Engineer: This site on a bacterial MarR family protein mixes positively charged arginines and lysines with aromatic and aliphatic side chains. A binder has to cover the greasy parts without leaving buried charges unpaired. Ours is a 68-residue minibinder.

The target is: MPTEIRIKRIYEEPDSDDGHRVLVDRLWPRGMSKAVAQVDLWLKEFAPSTELRKWFHADSTDYEEFVNRYQRELEAHRSEIEQTVAAMTQPTITLVTAVKNPQRSHVPVLKQFLINLILAD

The starting binder is: GPMTFKEMVFDFIWDFMEENMADPDSDEKKILKELKAALAAKVKAAGGKMTDKEMEASIKKTEYDFHQ

Predicted structure:
Amino acid sequence: MPTEIRIKRIYEEPDSDDGHRVLVDRLWPRGMSKAVAQVDLWLKEFAPSTELRKWFHADSTDYEEFVNRYQRELEAHRSEIEQTVAAMTQPTITLVTAVKNPQRSHVPVLKQFLINLILAD
Amino acid sequence: GPMTFKEMVFDFIWDFMEENMADPDSDEKKILKELKAALAAKVKAAGGKMTDKEMEASIKKTEYDFHQ
């Protein structure tokens, strides 16, 4: 189980202190080769569904409702997420994303969900 | 509610990109060329009309949103 979860944009320089680097976007980041990105694990199943992304980008700007819907998606897959996190052996993981403003994206929601799973263990 | 023409165009472009552009090894230039042709056929089948400039603008806008 990790004890620290960080968030970075994938376009920031990788740091040896990042630990296990986990891409949590549905799409591979544009302009990033695998060699440069240094992604250890690509968990696109943890990203918002295609349906939720289409809803949000079809002129929706309701971030609070996006968060509510994404939380429900995460809860529906709780056992799969728990199993994946239980297999992680590194103390630090860094959630990486191509999203322009990570703090108003899905990533803080996912981070909090993972923190709650770790605390419940 | 019923899907508008604008929503249908958005939905078609998005689904095409989702199916073809998620992979790091995707040839985006080839896929976007194929998308334009597929969109033209979809619009014709729906009884609509779009100019090349309108199709290119819709693809560009949706591509921007798709990568956000």

Analyst: Every structure and every effect on binding here is a computer prediction, not a measurement. Each step edits the best design so far, the parent sequence, and is compared with it.

Engineer: The binder's loop residue P24 rests against target W28, K34 and W42. Does P24I leave binding unchanged?

Analyst: No, predicted binding falls sharply, and no reliable bound arrangement emerges. A beta-branched side chain may suit this loop poorly, but there are no contacts to confirm that.

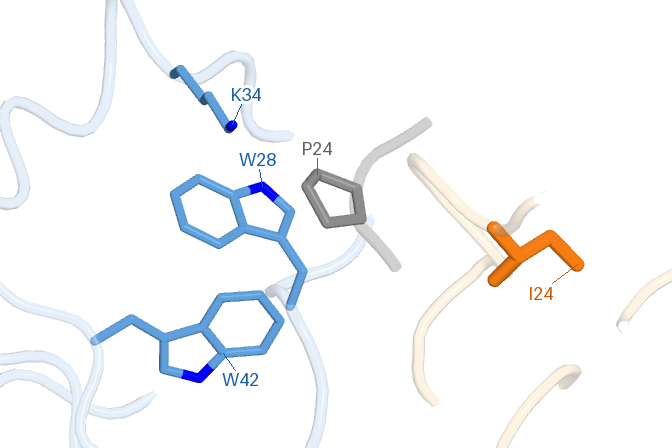
P24I is laid onto the parent's pose beside target W28, K34 and W42, with the old side chain gray, the new one orange and target residues blue. These views use one predicted model apiece and draw its polar contacts as dashes; the text goes by what most predictions agree on, which may be fewer bonds.

Engineer: Binder W14 lies against target R53, K54 and H57, while F66 touches target L27 and makes a backbone hydrogen bond to R53. Is W14S with F66L bad news?

Analyst: Yes, modelled binding weakens. S14 has no lasting contact, L66 leans on target R53, and binder D11 and E28 lose their salt bridges. Removing the broad indole is a plausible cause, though the edits aren't separated.

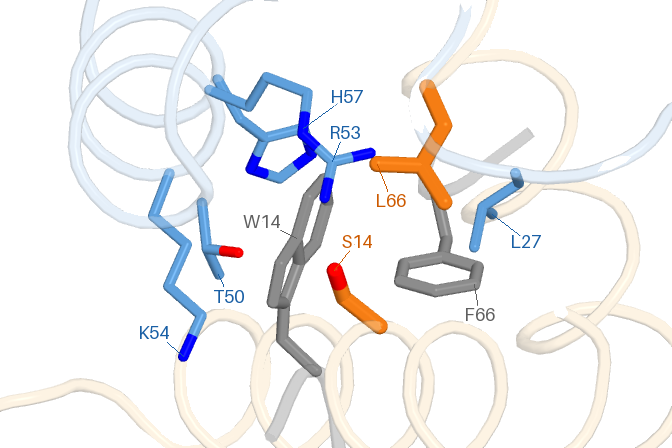
W14S and F66L are shown with target L27, T50, R53, K54 and H57.

Engineer: Next to binder F66, which covers target L27, H67 touches target R30. Does F66Y with H67K make a stronger binder or a weaker one?

Analyst: A weaker one is predicted, and its placement is uncertain. Lysine may be repelled by target R30, or the tyrosine hydroxyl may fit badly.

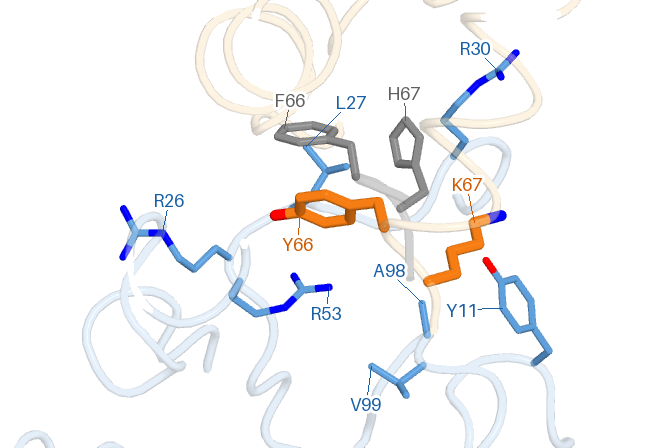
F66Y and H67K are shown with target residues including L27, R30 and R53.

Engineer: Binder P24 meets target W28, K34 and W42, and D65 in helix 3 meets target H57. Does P24W with D65L compromise binding?

Analyst: No, it's a predicted improvement, and both edits enter the parent sequence. W24 lies against target W28 and K34, though not W42, and L65 keeps the contact with target H57. Either may offer a better nonpolar surface, so neither gets the credit alone.

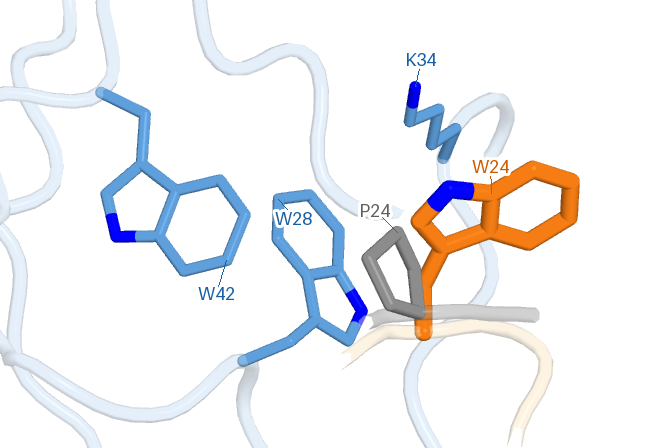
P24W is shown with target W28, K34 and W42.

Engineer: Binder D23, in the loop, only grazes target W28 and W42. Can I order D23G without losing binding?

Analyst: Yes, binding is expected to hold about steady. Glycine grazes the same residues, suggesting that the aspartate adds little. The parent sequence keeps D23.

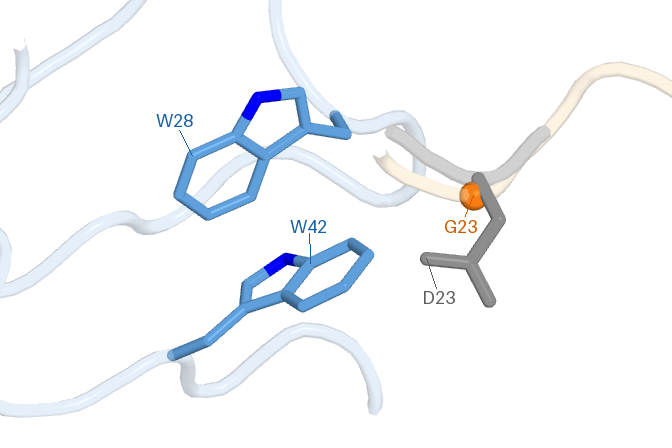
D23G is shown with target W28 and W42.

Engineer: Binder F10 in helix 1 covers target K54 and A58, and H67 touches target R30. Does F10R with H67F leave binding unchanged?

Analyst: No, computed binding drops steeply. R10 keeps only target A58, while F67 still touches R30. Binder D11 loses its salt bridge to target K54, and binder A22 and W24 lose contacts with target W28. A positive charge beside K54 may be the trouble, but H67F could contribute.

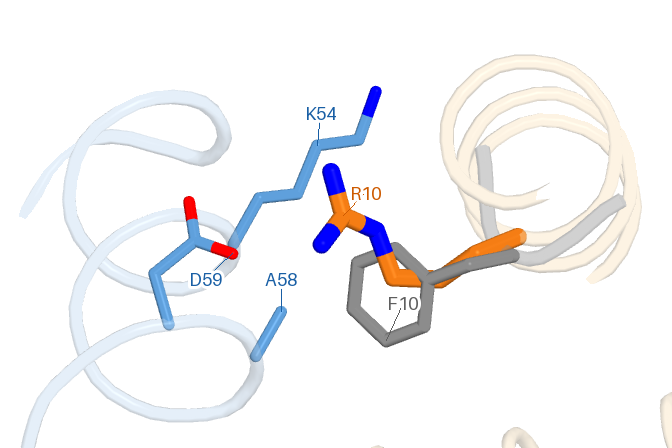
F10R is shown with target K54, A58 and D59.

Engineer: This step pairs D23G, at that light loop contact, with F66A, which removes the ring lying on target L27. Is that bad news?

Analyst: No, it's good news for predicted binding, and both edits are carried forward. G23 has no stable contact, and A66 keeps the backbone hydrogen bond to target R53. Binder H67 now reaches target L27 and the W28 backbone, and binder Q68 trades target H57 for the K100 backbone, although A22 loses its bond to target W28. Since D23G alone is neutral, F66A probably drives the gain, perhaps by letting the binder's tail settle closer.

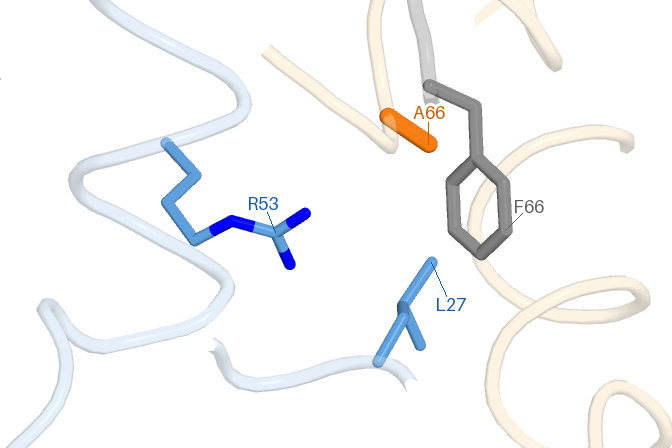
F66A is shown with target L27 and R53.

Engineer: Binder M17 in helix 1 makes no consistent contact with the target. Is the M17V variant stronger or weaker?

Analyst: Stronger, by prediction, so it becomes the parent sequence. V17 just brushes target L27, and binder E18 stops leaning on target R26. Those small changes don't explain the gain.

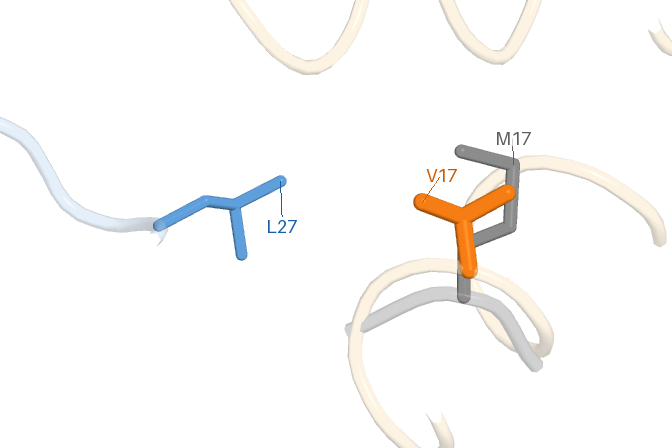
M17V is shown with target L27.

Engineer: Its neighbor E18 touches target L27, hydrogen bonds to T50 and forms a salt bridge with R53. Does E18K compromise binding?

Analyst: Yes, severely in the prediction, which finds no trustworthy pose. The reversed charge probably turns attraction to target R53 into repulsion, with target R26 also nearby.

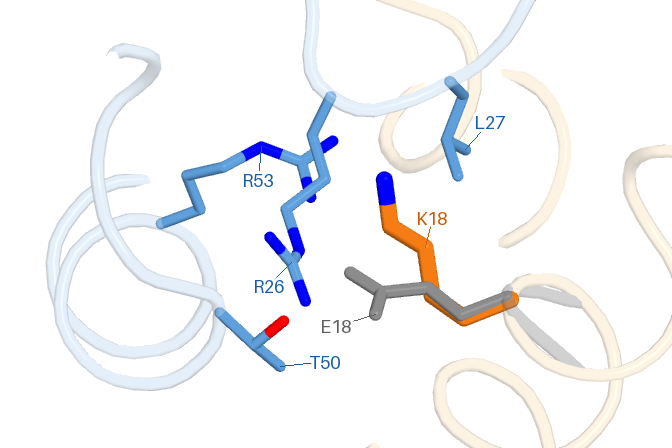
E18K is laid onto the parent's pose beside target R26, L27, T50 and R53.

Engineer: E18Q keeps the shape of the glutamate that meets target T50 and R53, but is neutral. Can I order it without losing binding?

Analyst: No, a large drop is expected. Q18 still hydrogen bonds to target T50 and rests on R26, but the salt bridge is gone. Together with E18K, this suggests that the negative charge itself matters.

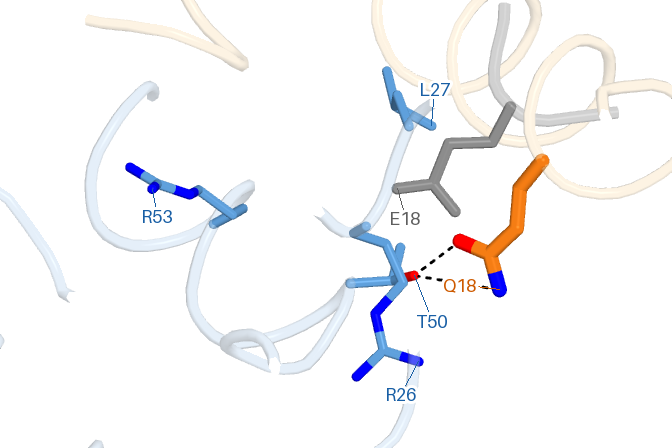
E18Q is shown with target R26, L27, T50 and R53.

Engineer: Binder W14 spans target R53, K54 and H57, and H67 now sits on target L27 and R30. Does W14Y with H67L leave binding unchanged?

Analyst: No, modelled binding is much weaker. The binder shifts, putting Y14 against target L27, T50 and R53, and L67 against target A98 and V99. Binder D11 loses its salt bridge. The original rings may help hold the binder in register, though I can't divide the loss between them.

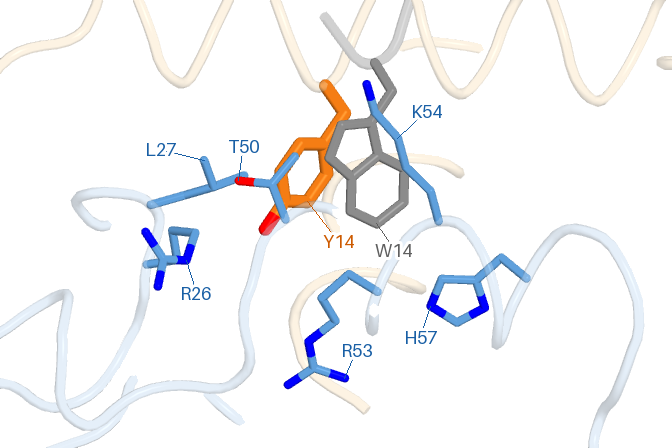
W14Y is shown with target R26, L27, T50, R53, K54 and H57.

Engineer: Binder E63 in helix 3 lies along target R30 and forms a salt bridge with it. Is E63T bad news?

Analyst: No, predicted binding improves, and T63 joins the parent sequence. Threonine hardly reaches R30, so the contacts don't account for it. Binder E28 already pairs with that arginine, and a second acid may not repay the cost of shedding its water.

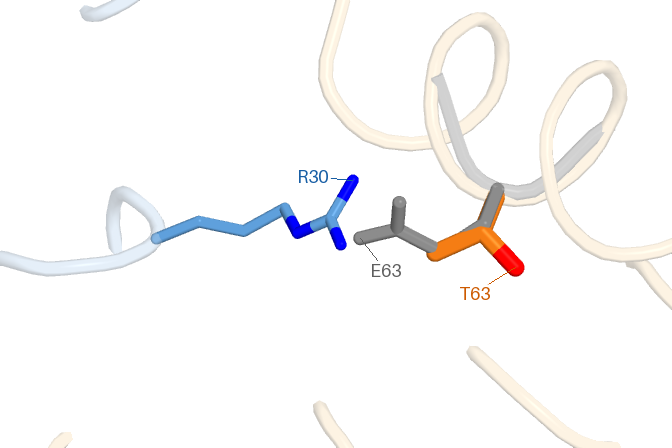
E63T is shown with target R30.

Engineer: Binder W14 and L65 both touch target H57, and W14 also covers target R53 and K54. Is the variant with W14K and L65V stronger or weaker?

Analyst: Far weaker, as computed, with no dependable bound structure. Lysine replaces a broad ring with a positive charge among basic residues, which is the likelier problem, but valine is also shorter than leucine and less suited to helices.

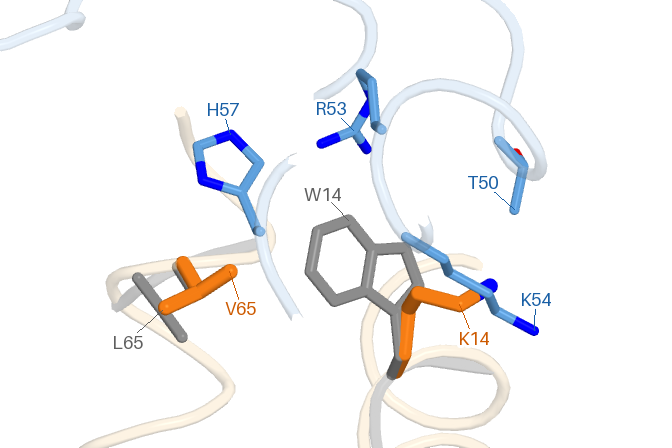
W14K and L65V are laid onto the parent's pose beside target T50, R53, K54 and H57.

Engineer: Binder F10 rests on target K54 and A58, and E28 in helix 2 pairs with target R30. Does F10D with E28D compromise binding?

Analyst: Yes, predicted binding declines. D10 makes no lasting contact, whereas D28 keeps the salt bridge, and binder M21, G23 and S26 add hydrogen bonds to target R30. That points toward the missing phenyl ring, without isolating it.

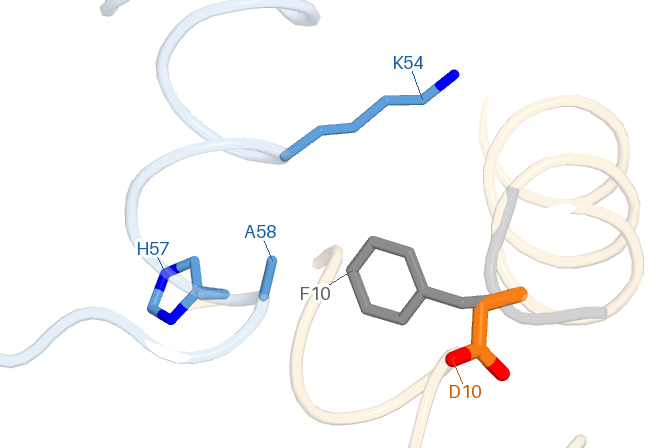
F10D is shown with target K54, H57 and A58.

Engineer: At those same contacts, F10L keeps a hydrophobic side chain and E28Q swaps the acid for an amide. Can I order that pair without losing binding?

Analyst: No, binding is expected to fall a long way. L10 doesn't stay in touch with the target. Q28 lies against target R30 and hydrogen bonds to the backbone of W28, P29 and G31, but has no salt bridge, and the binder's loop contacts rearrange. The new bonds apparently can't make up for losing both ring and charge.

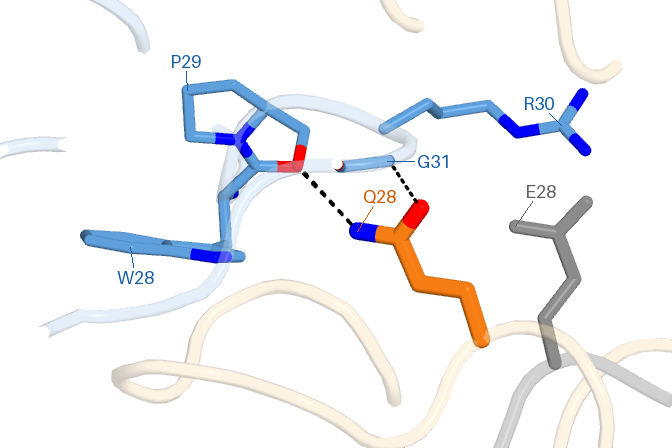
E28Q is shown with target W28, P29, R30 and G31.

Engineer: Binder D11 in helix 1 forms a salt bridge with target K54. Does D11E leave binding unchanged?

Analyst: Yes, it's about the same in the prediction, so D11 stays. E11 keeps the bridge and also lies along the lysine. Either acid seems able to do the job.

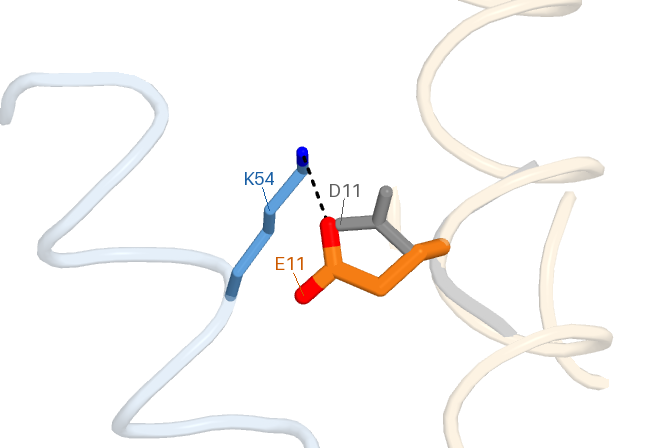
D11E is shown with target K54.

Engineer: Binder L32 in helix 2 skims target R30, and L65 sits against target H57. Is L32I with L65F bad news?

Analyst: Yes, modelled binding is weaker. I32 loses that light contact, F65 still meets target H57, and binder A22 moves its backbone hydrogen bond from target W28 to K44. Either edit might disturb how the helices pack, but the contacts give no clear cause.

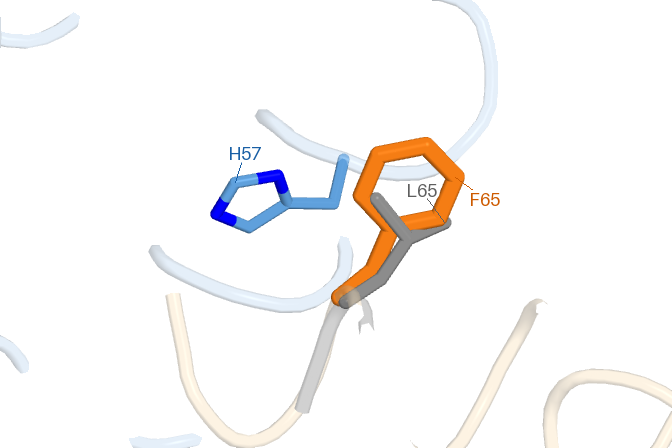
L65F is shown with target H57.

Engineer: Which design comes out best overall?

Analyst: The one carrying M17V, D23G, P24W, E63T, D65L and F66A. It is predicted to bind far better than the start, and its interface is modelled with confidence.

Its sequence is: GPMTFKEMVFDFIWDFVEENMAGWDSDEKKILKELKAALAAKVKAAGGKMTDKEMEASIKKTTYLAHQ

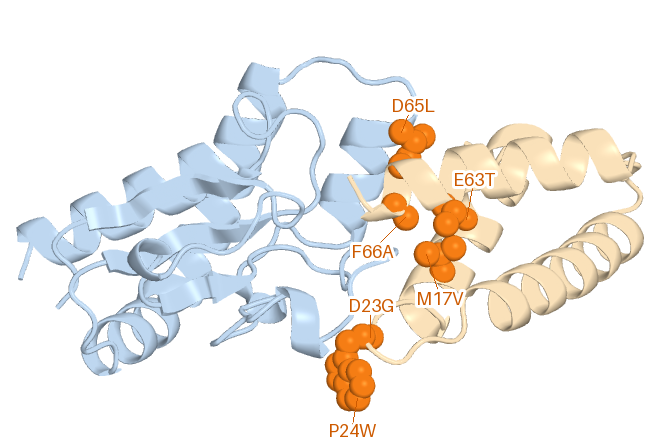
The whole final complex shows the target in pale blue and the binder in pale orange, with side chains that differ from the start as orange spheres.

Engineer: So what does this target want from a binder?

Analyst: The predictions favor a first helix that combines rings with acids. Binder F10 and W14 cover target R53, K54, H57 and A58, while binder D11 and D15 pair with target K54, and either acid serves at 11. The clearest single requirement is the negative charge of binder E18, facing target T50 and R53.

Elsewhere they favor an acid at binder position 28 for target R30, and H67 against target L27 and R30, though both are judged only from paired edits. Binder W24 on target W28 and K34 and binder L65 on target H57 are favored as a pair. Smaller residues do well in places: valine at 17, threonine at 63 and alanine at 66, where the backbone makes the hydrogen bond.

They disfavor neutralizing or reversing E18, isoleucine at 24, and every variant that replaces F10, W14 or H67, including those that bring lysine or arginine to this basic surface. Extra hydrogen bonds or salt bridges don't by themselves mean stronger predicted binding.